# Mutating a minibinder against an SH3b domain-containing protein

The target is an SH3b domain-containing protein from Pseudomonadota.

Target sequence: MCQRVSSWMTVLSRALLLCLPALAVQAADYRSVEPGEGSAAAILYDSPSKKGVPQFIIRRYTPVEVVVNLEGWAKVRDAAGGLAWIERAALADRRTLQVTADRAEVHQAADTASPLAFQAEKGVALELLEAGPAGWAKVRHRDGQTGYLRANQVWGL

Starting binder: MKKKIIRVKIKAKNKRDAFFKILKVLDEIGLDDDIELFIEVDIIKDGKILKVLRSKFGDNNRLSLKA

Predicted starting complex, target first:
Amino acid sequence: MCQRVSSWMTVLSRALLLCLPALAVQAADYRSVEPGEGSAAAILYDSPSKKGVPQFIIRRYTPVEVVVNLEGWAKVRDAAGGLAWIERAALADRRTLQVTADRAEVHQAADTASPLAFQAEKGVALELLEAGPAGWAKVRHRDGQTGYLRANQVWGL
Amino acid sequence: MKKKIIRVKIKAKNKRDAFFKILKVLDEIGLDDDIELFIEVDIIKDGKILKVLRSKFGDNNRLSLKA
Repeated sequence: MCQRVSSWMTVLSRALLLCLPALAVQAADYRSVEPGEGSAAAILYDSPSKKGVPQFIIRRYTPVEVVVNLEGWAKVRDAAGGLAWIERAALADRRTLQVTADRAEVHQAADTASPLAFQAEKGVALELLEAGPAGWAKVRHRDGQTGYLRANQVWGL
Repeated sequence: MKKKIIRVKIKAKNKRDAFFKILKVLDEIGLDDDIELFIEVDIIKDGKILKVLRSKFGDNNRLSLKA
């Protein structure tokens, strides 16, 4: 076997050049709803057009997941899994989370035994400061208070 | 925390007009976490109420208009 080189071994060597695609793990593209001029809310449409049918009004700072990008428009998913179109100008790069528990307990440290810093009721939007440690997120309320909550109490991580 | 309840009544020509008028009202009120907002919209045609639509913020921070 070692005494001769076959074209089969040479062909096999060349045929084993595998082009494995680099599988990138894409994090979900979460954005905060922050329409211009400090507006309190934005309109969600049934189509990517200002002539589209308004379906919902969504509050400022609400997290949404961008699932389709078009020029000037984004198709977004909300916490209830609903899909609708929003003007991209109404989205900011900032990350926010939405409380899904009846009341989120926000602790001074990433430990359920640590004292509470504050509590946030269902639907409250919180700015995401840090995604972690595992099972936790560090957040800021609009009144300036900060702390850690458990990841299962929110949507948008 | 005790919530403030605000009730708003709006007159609009149609459902599309209602959405844009609600947007303006929200800018005037401001939406603090301690506000519970209820909206009623009268759709007016020829001086008469054609339809009444109601809305409230849901758990996902969005409003829809329903008869």

All binding outcomes here are computed from predicted structures, with nothing measured.

## Leu31Tyr/Asn61Gly/Leu63Met

Leu31Tyr/Asn61Gly/Leu63Met is predicted to bind more tightly than the start and becomes the running best. The binder's loop residue 31 still rests against target Arg59, while strand residues 61 and 63 keep their backbone hydrogen bonds to target Arg59 and Ile57. Glycine gives up asparagine's side-chain contacts, and binder Asp32 gains a salt bridge to target Arg142. No single mutation can take the credit.

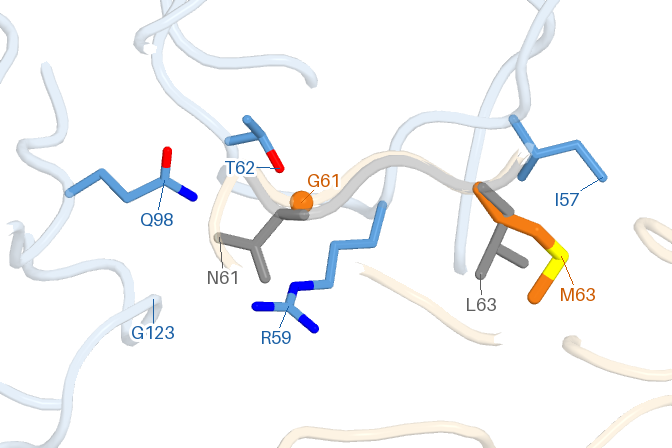
Asn61Gly and Leu63Met near target Ile57 and Arg59, with old side chains gray, new ones orange and target residues blue. Here and below, any dashes link polar atoms that lie close in one sampled model; the description keeps to bonds found in a majority of the models.

## Gly61Ser/Arg62Phe

Gly61Ser/Arg62Phe leaves predicted affinity about the same and is not kept. Phenylalanine extends the strand's contacts to target Leu44, Leu83 and Ala84, but loses arginine's salt bridge to target Asp78. Serine hydrogen-bonds to target Gln98 as the backbone bond to target Arg59 disappears. The gains and losses may cancel.

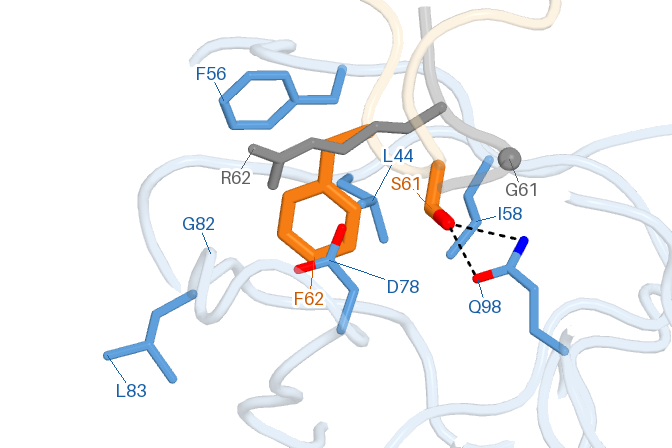
Gly61Ser and Arg62Phe among target Leu44, Phe56, Asp78 and Gln98.

## Arg16Tyr/Asp59His

With Arg16Tyr/Asp59His, the modelled interaction gets much weaker. On the binder's helix, tyrosine still touches target Pro54 but lacks arginine's hydrogen bonds to the backbone of target Lys50 and Gly52. Loop residue 59 switches its hydrogen bond from target Gln98 to target Lys122, and binder Asp32 loses its salt bridge. Either mutation could be responsible.

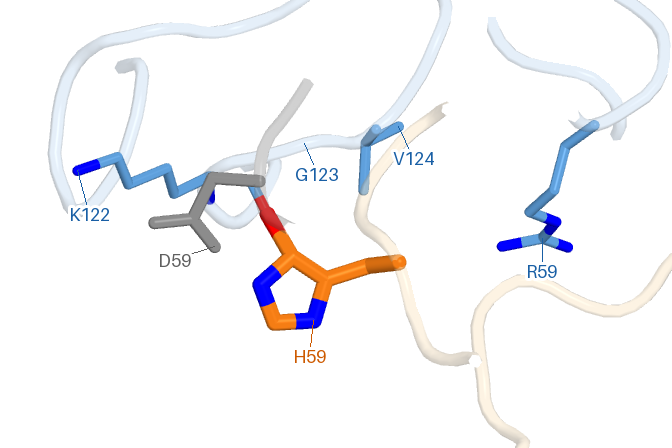
Asp59His beside target Lys122 and Gly123, with the old binder laid onto the new pose.

## Gly58Glu/Arg62Ile

Predicted affinity is higher for Gly58Glu/Arg62Ile, which becomes the running best. Isoleucine keeps arginine's contacts with target Phe56, Ile58 and Asp78, minus the salt bridge. A compact, branched side chain plausibly suits both the strand and this largely hydrophobic patch. Binder Glu58 only grazes target Arg59, though replacing glycine could steady its own strand.

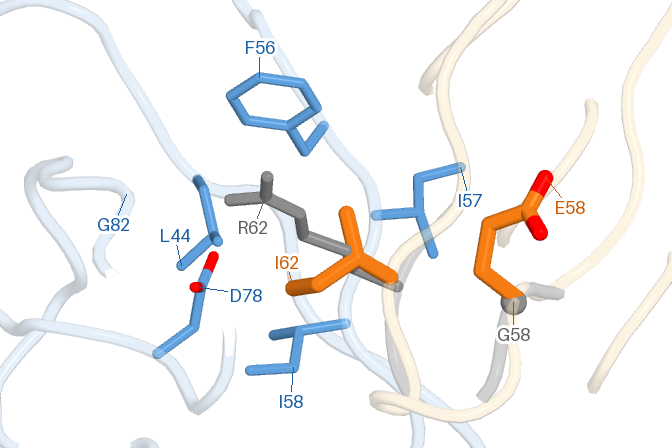
Gly58Glu and Arg62Ile with target Phe56, Ile58 and Asp78.

## Arg16Asn/Asp33Gly

Arg16Asn/Asp33Gly makes little difference to predicted binding, so the running best stands. Asparagine loses the hydrogen bonds to target Lys50 and Gly52, and binder Asp32 loses its bridge to target Arg142. Binder residue 33 makes only marginal contact before and after. The contacts do not explain why these losses are tolerated.

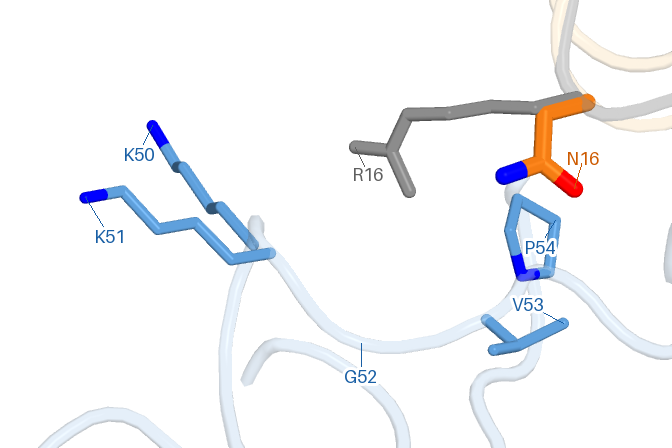
Arg16Asn beside target Lys50, Gly52 and Pro54.

## Asn14Ser/Ile22Val/Asp42Ser

The modelled interaction holds steady with Asn14Ser/Ile22Val/Asp42Ser, which is set aside. Binder positions 14 and 42 have no lasting contact with the target. On the helix, the smaller valine still reaches target Ile57, although neighboring binder Leu23 no longer does.

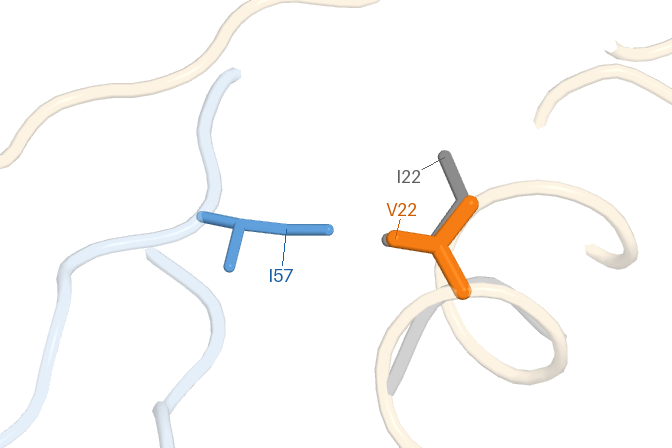
Ile22Val next to target Ile57.

## Phe57Ile/Met63Leu

Phe57Ile/Met63Leu strengthens the modelled interaction, and both mutations carry forward. Binder residue 57 loses its contacts with target Ile57 and Arg59, while the restored leucine keeps methionine's packing and backbone bond to target Ile57. Binder Gly61 loses its backbone bond to target Arg59.

The benefit may be indirect. In this running best, binder Asp59 forms a salt bridge with target Lys122, binder Tyr31 hydrogen-bonds to target Arg59, and binder Asp33 engages target Val124, Ala125 and Arg142.

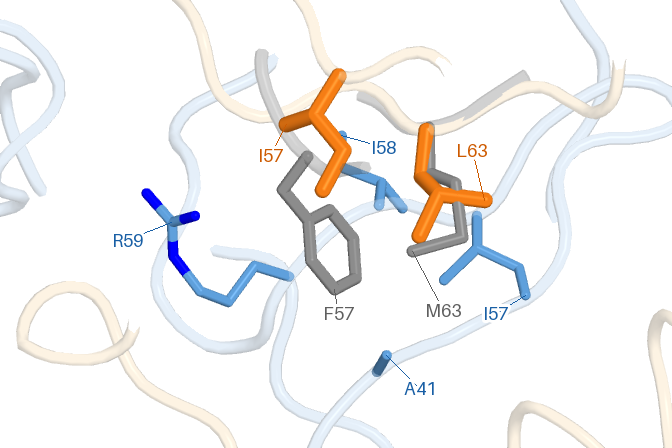
Phe57Ile and Met63Leu near target Ile57, Ile58 and Arg59.

## Arg16Gln/Tyr31Lys

Arg16Gln/Tyr31Lys is predicted to bind far more weakly. Glutamine lacks arginine's hydrogen bonds to the target backbone. Lysine abandons target Arg59 for target Gly38, Ala40 and Arg60, placing a positive charge in an arginine-rich region. Both changes may contribute.

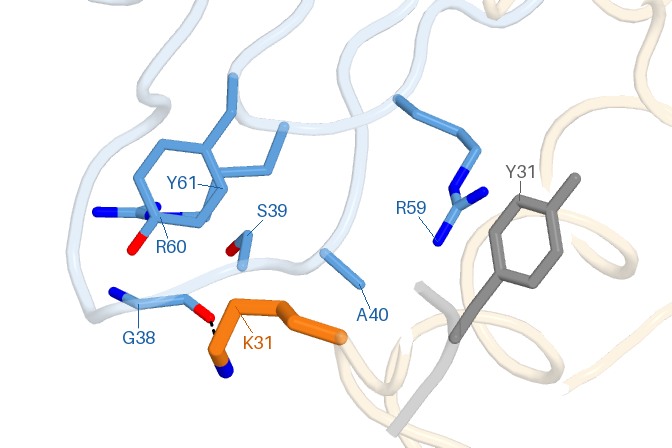
Tyr31Lys among target Gly38, Ala40, Arg59 and Arg60.

## Arg16Gln/Asp32Gln

Predicted affinity is lower with Arg16Gln/Asp32Gln. The helix again loses its bonds to target Lys50 and Gly52. Binder Gln32 makes a backbone hydrogen bond to target Arg59, but the loop's salt bridges to target Arg142 vanish. Losing polar contacts in both regions may account for the drop.

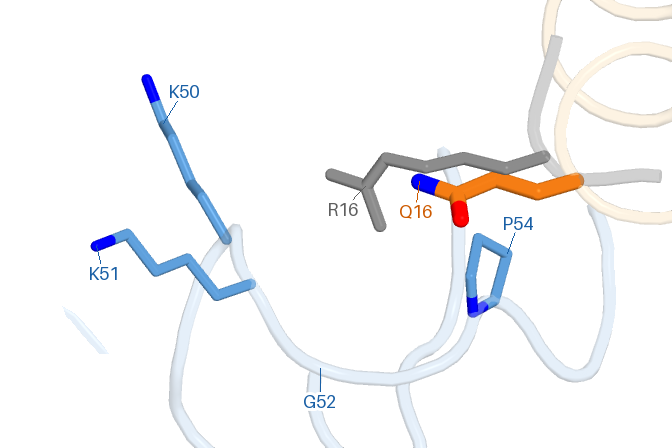
Arg16Gln near target Lys50, Gly52 and Pro54.

## Arg16Met/Asp32Ser/Asp33His

Arg16Met/Asp32Ser/Asp33His weakens the modelled interaction sharply. Methionine lies against target Pro54 but cannot donate arginine's hydrogen bonds. Replacing both aspartates removes their bridges to target Arg142 and a bond to the backbone of target Ala125. The loop probably complements this basic surface less well, though its effect is not isolated.

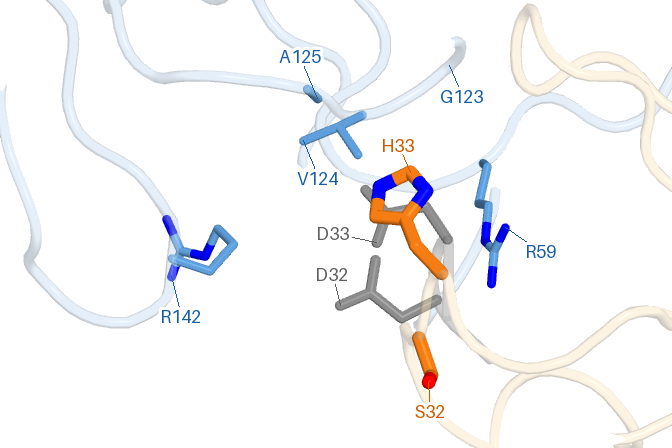
Asp32Ser and Asp33His with target Arg59, Val124, Ala125 and Arg142.

## Tyr31Leu/Asp59Asn

For Tyr31Leu/Asp59Asn, predicted affinity is much lower. Leucine still touches target Arg59 but has no hydroxyl to bond with it. Asparagine likewise touches target Lys122 without the charge for a salt bridge. Binder Asp32 also parts from target Arg142, so several polar losses may be adding up.

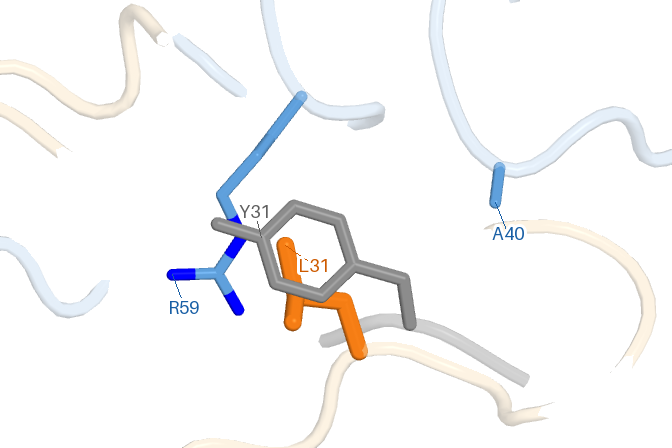
Tyr31Leu beside target Ala40 and Arg59.

## Ile49Phe/Leu63Met

Ile49Phe/Leu63Met is predicted to bind about as tightly as the running best and is not adopted. Binder position 49 makes no consistent target contact, and methionine meets target Ile57 just as leucine does. This hints that Phe57Ile mattered more in the earlier Phe57Ile/Met63Leu variant.

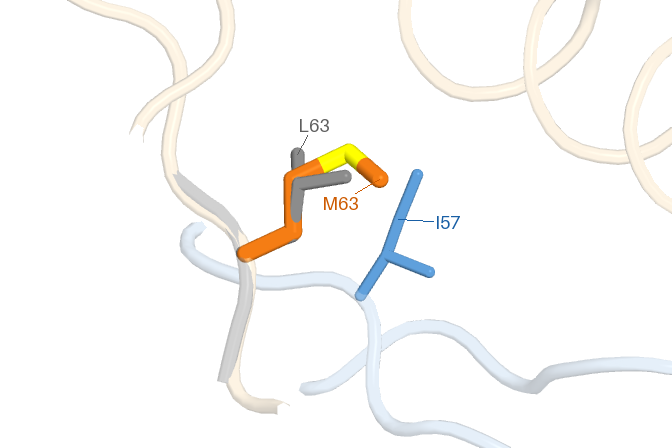
Leu63Met against target Ile57.

## Leu23Val/Asp32Arg

Predicted affinity is essentially unchanged by Leu23Val/Asp32Arg, and the running best stays. Valine keeps target Ile43 and Ile57 within reach, while binder Leu26 takes over the contact with target Ala41. The salt bridges to target Arg142 and Lys122 disappear, as does binder Tyr31's hydrogen bond. New hydrogen bonds to target Ser39 and Arg59 may compensate, and none of the lost contacts appears indispensable.

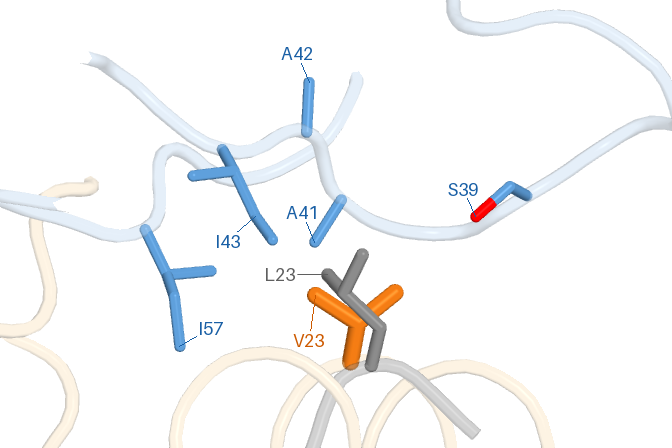
Leu23Val among target Ala41, Ala42, Ile43 and Ile57.

## Tyr31Gly/Gly61Asn

The modelled interaction gets weaker with Tyr31Gly/Gly61Asn. Asparagine restores the backbone pairing with target Arg59 and hydrogen-bonds to target Gln98 and Gly123. Glycine bonds to target Arg142 through its backbone but has no ring to lay against target Arg59. Losing tyrosine plausibly outweighs anything the strand gains.

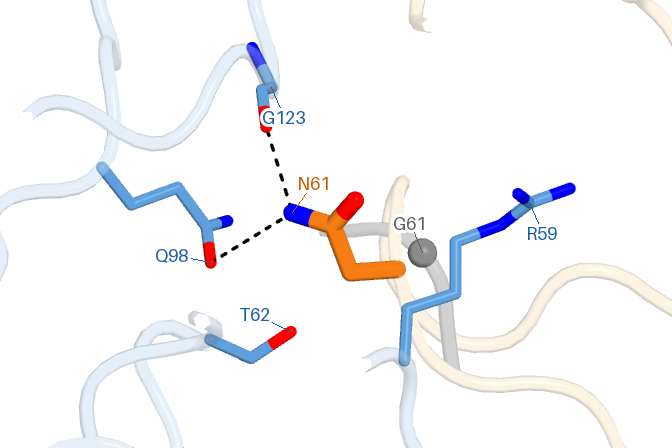
Gly61Asn with target Arg59, Thr62, Gln98 and Gly123.

## Tyr31Asp/Asp33Glu

Tyr31Asp/Asp33Glu is predicted to bind more weakly. Both new acids form salt bridges with target Arg142, but binder Asp32 loses its own, and tyrosine's contacts with target Arg59 are gone. Extra negative charge seems a poor substitute for the aromatic ring.

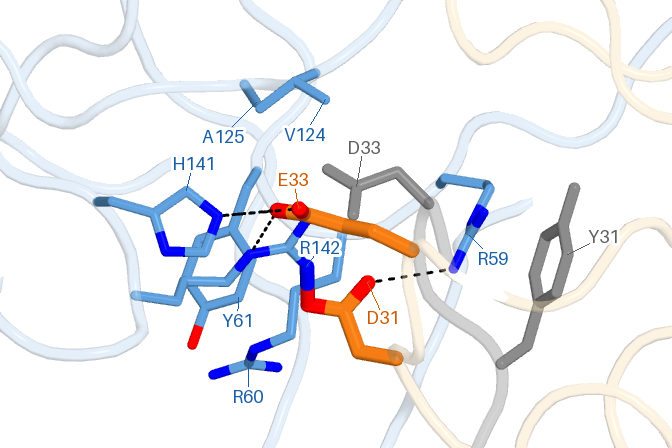
Tyr31Asp and Asp33Glu near target Arg59, His141 and Arg142.

## Ile22Val/Asp59Ala

Ile22Val/Asp59Ala leaves predicted binding roughly level and is not kept. Valine again reaches target Ile57. Alanine gives up the bridge to target Lys122, while binder Glu58 and Asn60 pick up packing contacts. Losing this aspartate's charge therefore seems insufficient to explain the large drops in the Asp59His and Asp59Asn variants.

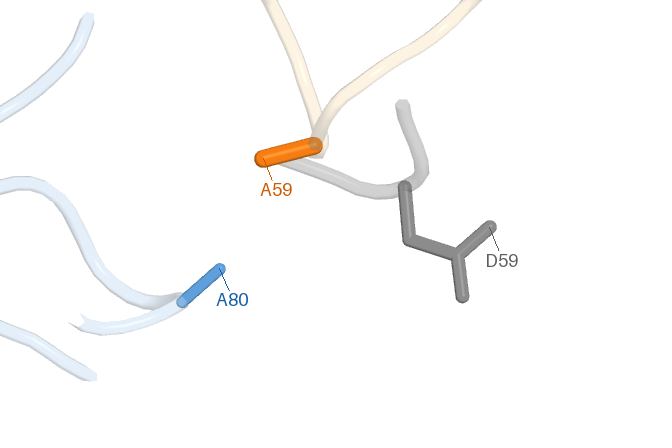
Asp59Ala near target Ala80, with the old binder laid onto the new pose.

## Phe19Tyr/Glu58Arg

With Phe19Tyr/Glu58Arg, the modelled interaction is about as strong as before, so neither mutation carries forward. Tyrosine covers the same target stretch, Pro54 to Ile57, and adds a hydrogen bond to the backbone of target Gln55 without evident benefit. Binder position 58 has no stable target contact with either charge.

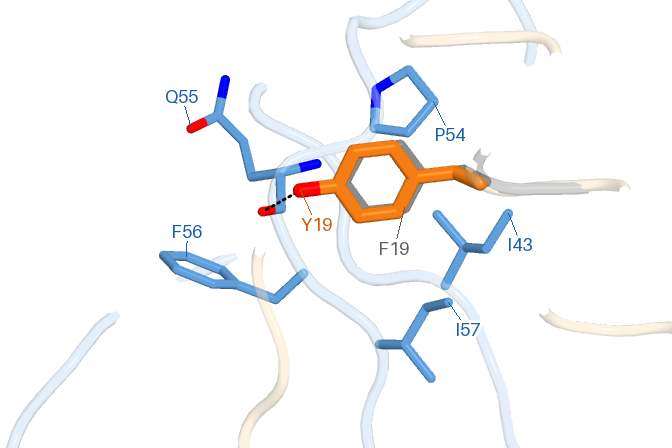
Phe19Tyr beside target Pro54, Gln55, Phe56 and Ile57.

## The resulting design

The overall best carries Leu31Tyr/Phe57Ile/Gly58Glu/Asn61Gly/Arg62Ile. It is predicted to bind far more tightly than the start, with a confidently modelled interface.

Final binder: MKKKIIRVKIKAKNKRDAFFKILKVLDEIGYDDDIELFIEVDIIKDGKILKVLRSKIEDNGILSLKA

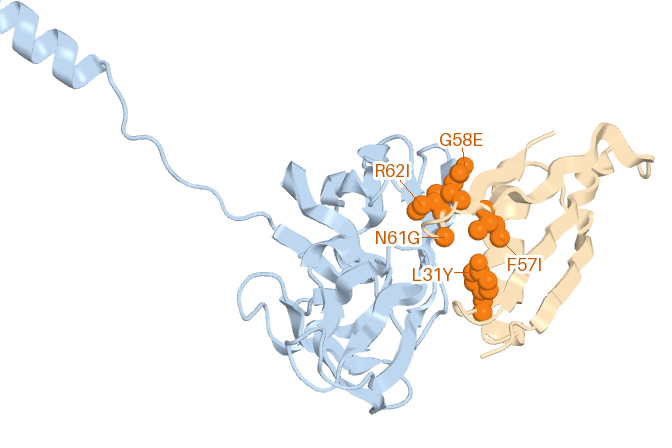
The final complex, with the target pale blue, the binder pale orange and side chains that differ from the start as orange spheres.

## What this target wants

The predictions favor hydrophobic contact around target Ile43, Phe56, Ile57 and Ile58. The binder's helix supplies an aromatic ring at 19 and nonpolar side chains at 20, 22 and 23, with valine tolerated at the last two. Its strand supplies isoleucine at 62 and leucine or methionine at 63, whose backbone pairs with target Ile57.

Beside this patch, they favor binder Tyr31 against target Arg59. Every variant replacing it has lower predicted affinity, although each includes another mutation. Arginine, which bonds to the target backbone, is the safest choice at binder position 16, where only the asparagine variant holds level.

Aspartates at binder positions 32, 33 and 59 complement target Arg142 and Lys122, yet each is replaceable in some context. The predictions argue against stripping several polar contacts together with Arg16, and against giving up Tyr31 for extra charge or hydrogen bonds elsewhere.